Side-chain swaps in a nanobody against a Schistosoma SCP domain-containing protein

The starting design is a 113-residue nanobody (VHH) modelled against an SCP domain-containing protein from Schistosoma.

Target sequence: MSRLDDFREDCFRAHNEKRLLHGVCALRHSLALDKTAQDWAEALLLEDGIKNSPLSSRGEVGESISVRTSTGTHVDMQGHEVVNTWHSDAENYNYENGKGPAGNFTQLVWSSTREVGFGKACGPGKCVVVAHYRPPGNVLGRYLENVFRPKESVKEGVKQPIRNTFALNNGKYFL

Starting nanobody: DVQLVESGGGLVQPGGSLRLSCAASESISDFTFMAWYRQGPGEQRELVAVIGSSGRTKYADSVKGRFTISRDNAKNMVYLLMSNLRPEDTAVYYCNRYGRKPWGQGTQVTVSS

Residues are numbered sequentially along each chain, not by an antibody scheme. The nanobody sits on a target helix and a neighbouring strand. In CDR1, T32 and F33 rest against the helix. In CDR2, V50, S53, S54, R56 and K58 line it from target D39 to L46. In CDR3, Y98 covers target G123 and P124 on the strand.

All structures and outcomes here are computed, not measured. Each trial alters the best design so far, called the parent sequence, and is compared with it.

Trial 1. Before G55H goes on an order sheet, does it hurt binding? Result: No, it is predicted to be essentially neutral. This CDR2 glycine has no steady contact, and histidine only grazes target E42, apparently adding little. The swap is not kept.

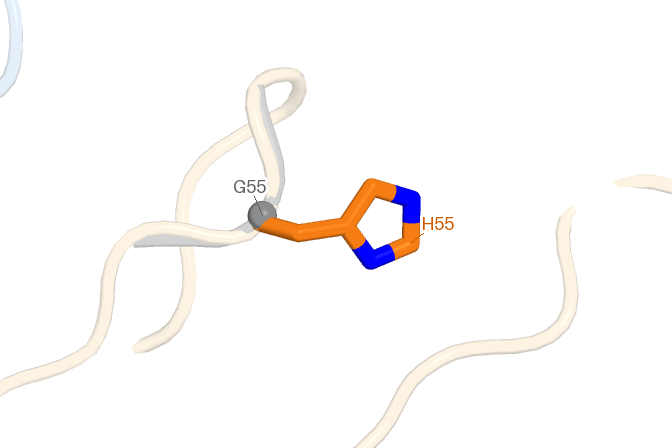
G55H, with no target residue near enough to draw; close-ups show old side chains in gray, new ones in orange and target residues in blue. Dashes in these pictures mark polar contacts in a single prediction; the description keeps to bonds found in a majority of the models.

Trial 2. Does G52P+R100T weaken or strengthen binding? Result: It sharply weakens predicted binding and is dropped. G52 in CDR2 only brushes target E42, as R100 in CDR3 does target H74, yet the variant cannot be placed reliably. Such faint contacts do not explain the loss. Proline may distort CDR2, but neither swap is tested alone.

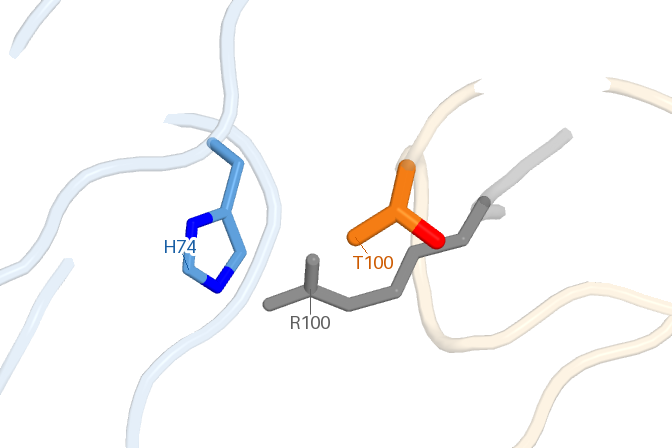
R100T beside target H74.

Trial 3. Suppose someone swaps in F33A. Is that an upgrade? Result: No, a predicted downgrade, so F33 stays. Its CDR1 ring lies against target E42, L45, L46 and A121, bridging helix and strand. Alanine is probably too small to cover this largely nonpolar patch, and the pose becomes uncertain.

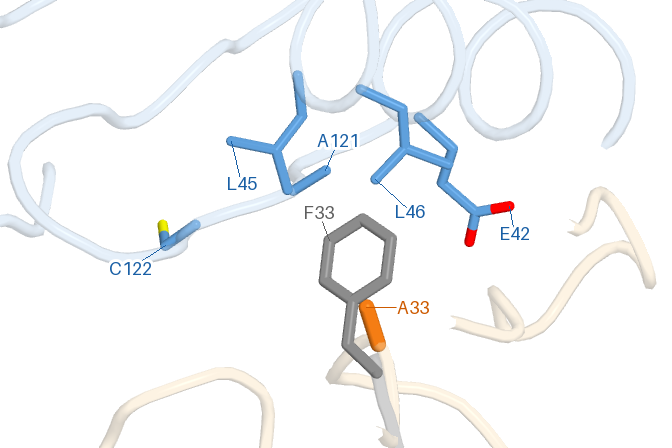
F33A among target E42, L45, L46, A121 and C122.

Trial 4. Is K58T likely to harm binding? Result: Yes, it is predicted to be very harmful and is discarded. The CDR2 lysine donates a hydrogen bond to the backbone of target L46. Threonine likely cannot reach that far, and no dependable pose emerges.

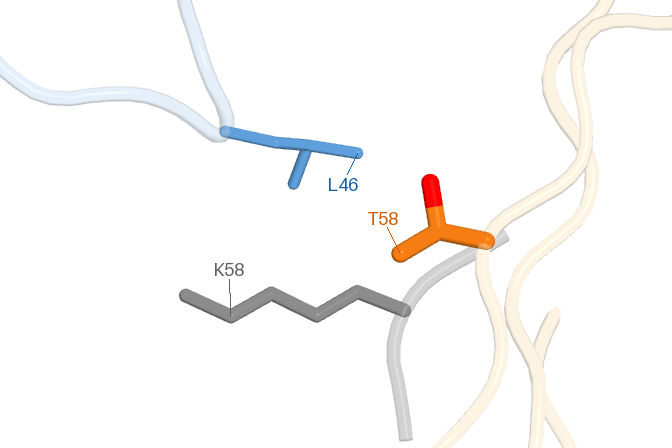
K58T near target L46.

Trial 5. Before anyone orders R56E, does it hurt binding? Result: Yes, predicted binding suffers badly, and R56 remains. This CDR2 arginine forms a salt bridge with target D39, hydrogen-bonds to its backbone and leans on target A43. Glutamate brings a negative charge to an acidic helix face, so repulsion may explain why the variant has no clear placement.

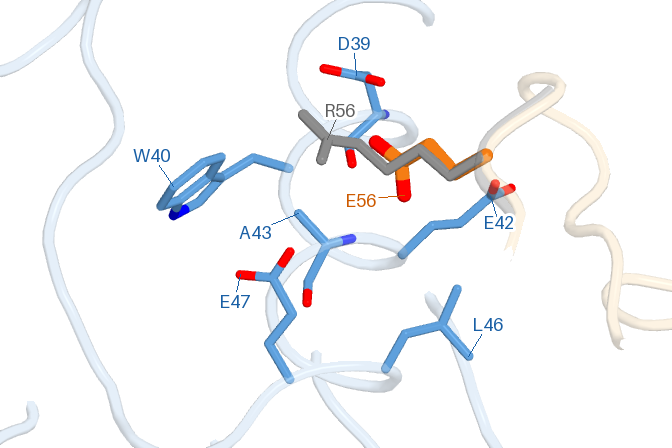
R56E laid onto the parent sequence's pose, with target D39, W40, E42, A43, L46 and E47.

Trial 6. Does S53H+S54P weaken or strengthen binding? Result: It greatly weakens modelled binding and is set aside. Both CDR2 serines hydrogen-bond to target E42 through backbone and side chain, and S54 also touches target D39. The swaps remove both hydroxyls, and proline lacks a backbone NH. That could account for the unsettled pose, though the blame cannot be divided.

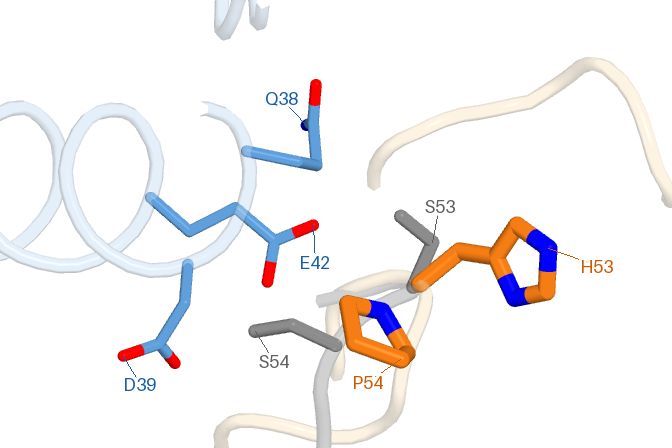
S53H+S54P with target Q38, D39 and E42.

Trial 7. Would swapping in Y98I be an upgrade? Result: No, a large predicted downgrade, so tyrosine stays. The CDR3 ring rests on target G123 and P124, while the isoleucine variant lacks a trustworthy pose. Glycine and proline offer a shallow surface that plausibly suits a flat ring better than a branched chain.

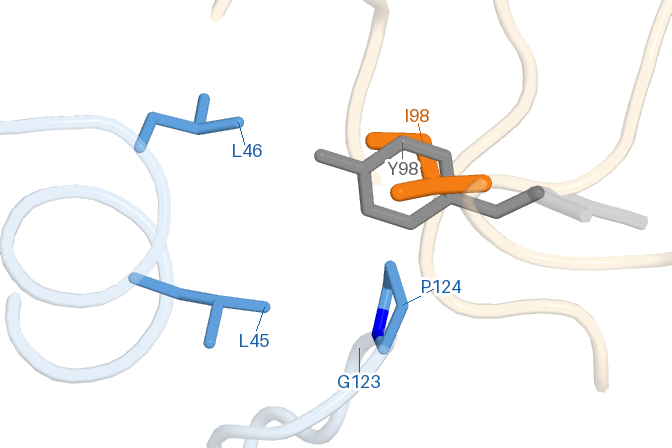
Y98I with target L45, L46, G123 and P124.

Trial 8. Is K58L likely to be harmful? Result: Yes, computed binding falls steeply, and the swap is dropped. Leucine cannot make lysine's hydrogen bond to the backbone of target L46, and the binder's position becomes doubtful. Together with K58T, this suggests a need for lysine's reach, its charged tip or both.

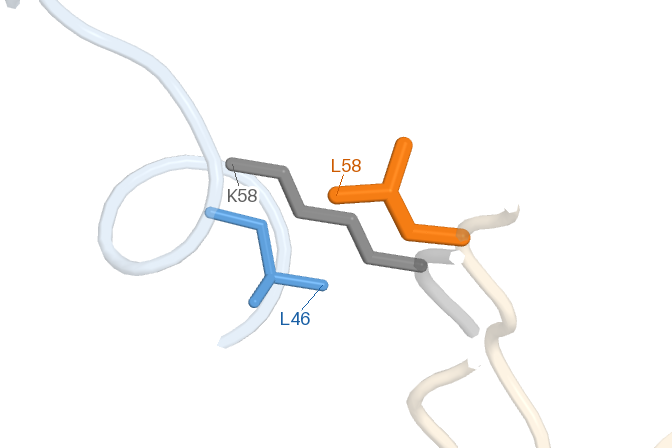
K58L near target L46.

Trial 9. Before S54T+Y98N is ordered, does it hurt binding? Result: Yes, predicted binding suffers, and neither swap is kept. T54 rests against target Q38 and D39 and hydrogen-bonds to D39, but gives up serine's bonds to target E42. N98 only skims target G123 and P124, which tyrosine covers. Either loss could contribute.

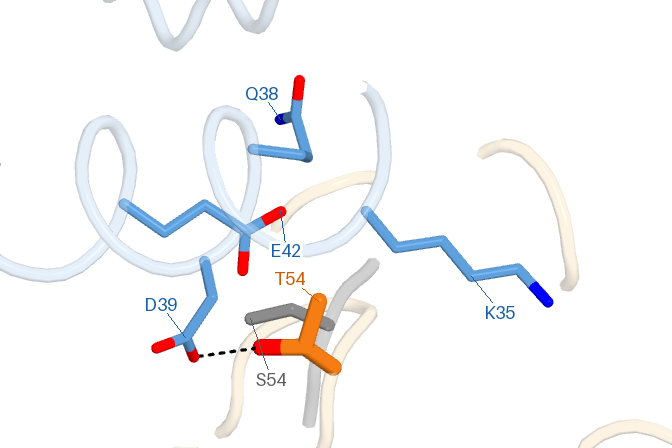
S54T with target K35, Q38, D39 and E42.

Trial 10. Does Y98R weaken or strengthen binding? Result: It is expected to weaken it severely and is rejected. Tyrosine's contact with target G123 and P124 gives way to an uncertain pose. Arginine is large but flexible and charged, so bulk alone seems insufficient here.

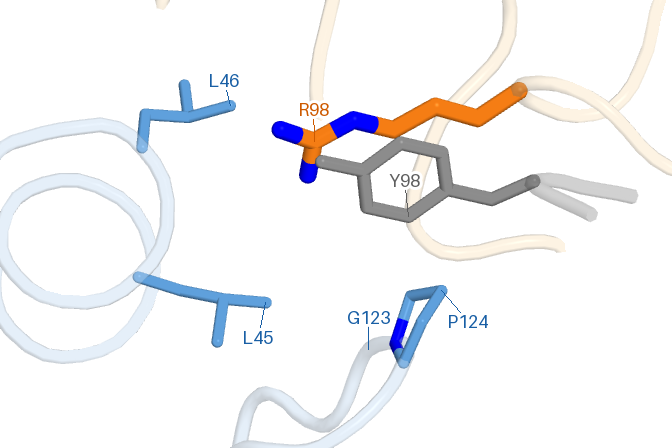
Y98R with target L45, L46, G123 and P124.

Trial 11. Suppose Y98L goes in. Is that an upgrade? Result: No, a major predicted downgrade, leaving the parent sequence unchanged. With leucine in place of the ring on target G123 and P124, the complex cannot be modelled with confidence. Hydrophobicity alone apparently does not replace tyrosine's broad face.

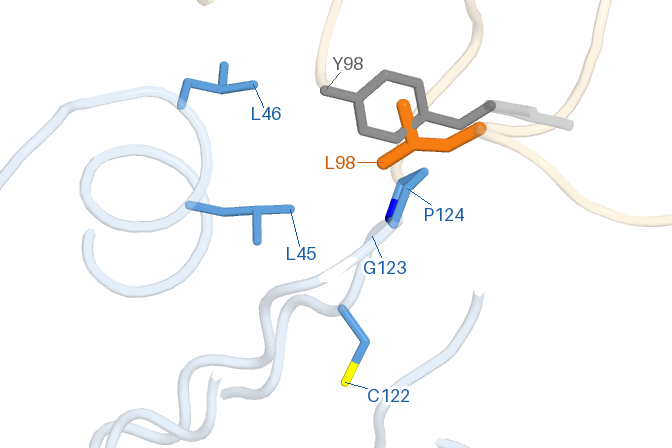
Y98L with target L45, L46, C122, G123 and P124.

Trial 12. Is F33Y+K58I likely to harm binding? Result: Yes, the predicted harm is large, and the pair is discarded. F33Y adds a hydroxyl to a ring nestled against target L45, L46 and A121, while K58I removes the amine that bonds to target L46. No reliable pose results. Given the earlier swaps at 58, K58I might explain this alone, so the effect of F33Y is unclear.

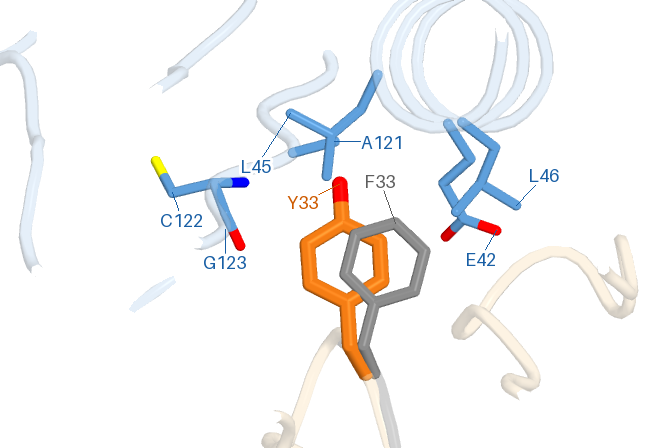
F33Y laid onto the parent sequence's pose, with target E42, L45, L46, A121, C122 and G123.

Trial 13. Before S54Y+R100K goes on an order sheet, does it hurt binding? Result: No, it is predicted to help greatly, and both swaps enter the parent sequence. Y54 gives up serine's hydrogen bonds to target E42 and lies along target K35, Q38 and D39. K100 loses arginine's glancing touch on target H74 and has no steady partner. Broader packing on the helix is the likelier cause, although the swaps are not separated.

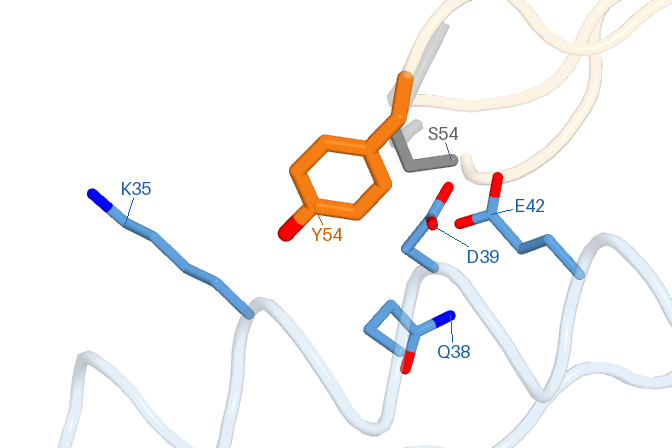
S54Y with target K35, Q38, D39 and E42.

Trial 14. Does D30Y+F33Y weaken or strengthen binding? Result: It weakens predicted binding drastically, and neither CDR1 swap is carried forward. D30 scarcely reaches target S2, whereas F33 sits against target E42, L45, L46 and A121. The variant's placement is unresolved. An added hydroxyl at 33 may crowd that patch, but the bulky tyrosine at 30 could also be responsible.

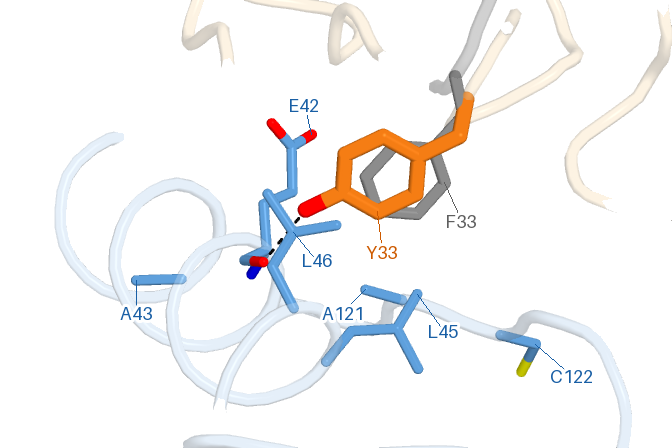
F33Y with target E42, A43, L45, L46, A121 and C122.

Trial 15. Suppose someone swaps in Y54F. Is that an upgrade? Result: Yes, a predicted upgrade, and it joins the parent sequence. The CDR2 ring keeps its contacts with target K35, Q38 and D39 and now also meets target E42. Without the hydroxyl, it may settle more closely against the carbon portions of these polar side chains.

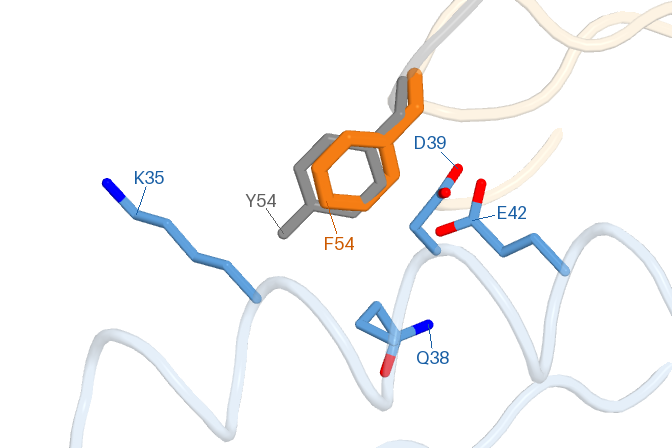
Y54F with target K35, Q38, D39 and E42.

The best design overall carries S54F+R100K. It has a confidently modelled interface and is predicted to bind far better than the starting nanobody.

Final sequence: DVQLVESGGGLVQPGGSLRLSCAASESISDFTFMAWYRQGPGEQRELVAVIGSFGRTKYADSVKGRFTISRDNAKNMVYLLMSNLRPEDTAVYYCNRYGKKPWGQGTQVTVSS

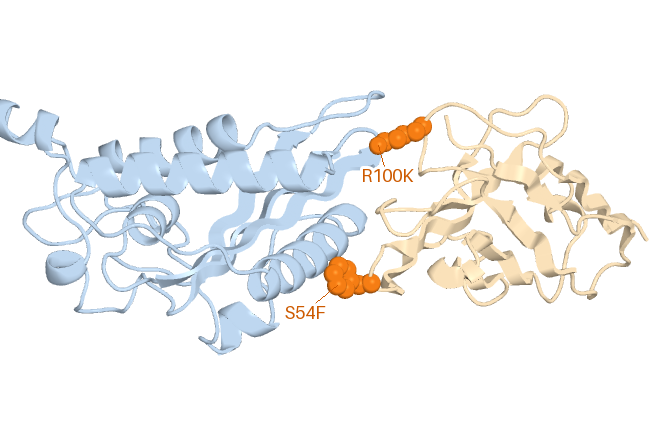
The whole final complex, with the target pale blue, the binder pale orange and the S54F and R100K side chains as orange spheres.

For this target, the predictions favor three aromatic binder residues: phenylalanine at 54 along target K35, Q38, D39 and E42, phenylalanine at 33 against target L45, L46 and A121, and tyrosine at 98 over target G123 and P124. They also favor long, positive side chains at 56 and 58, with arginine pairing with target D39 and lysine reaching target L46, in the final model by packing rather than a hydrogen bond. Binder S53 retains its hydrogen bonds to target E42, and binder T32 and V50 add packing, though none of these three is tested alone.

The predictions disfavor shrinking binder F33 to alanine, reversing the charge at 56, shortening K58, or replacing Y98 with an aliphatic or positively charged residue. Prolines in CDR2 and tyrosine at 33 also warrant caution, although that evidence comes only from paired swaps.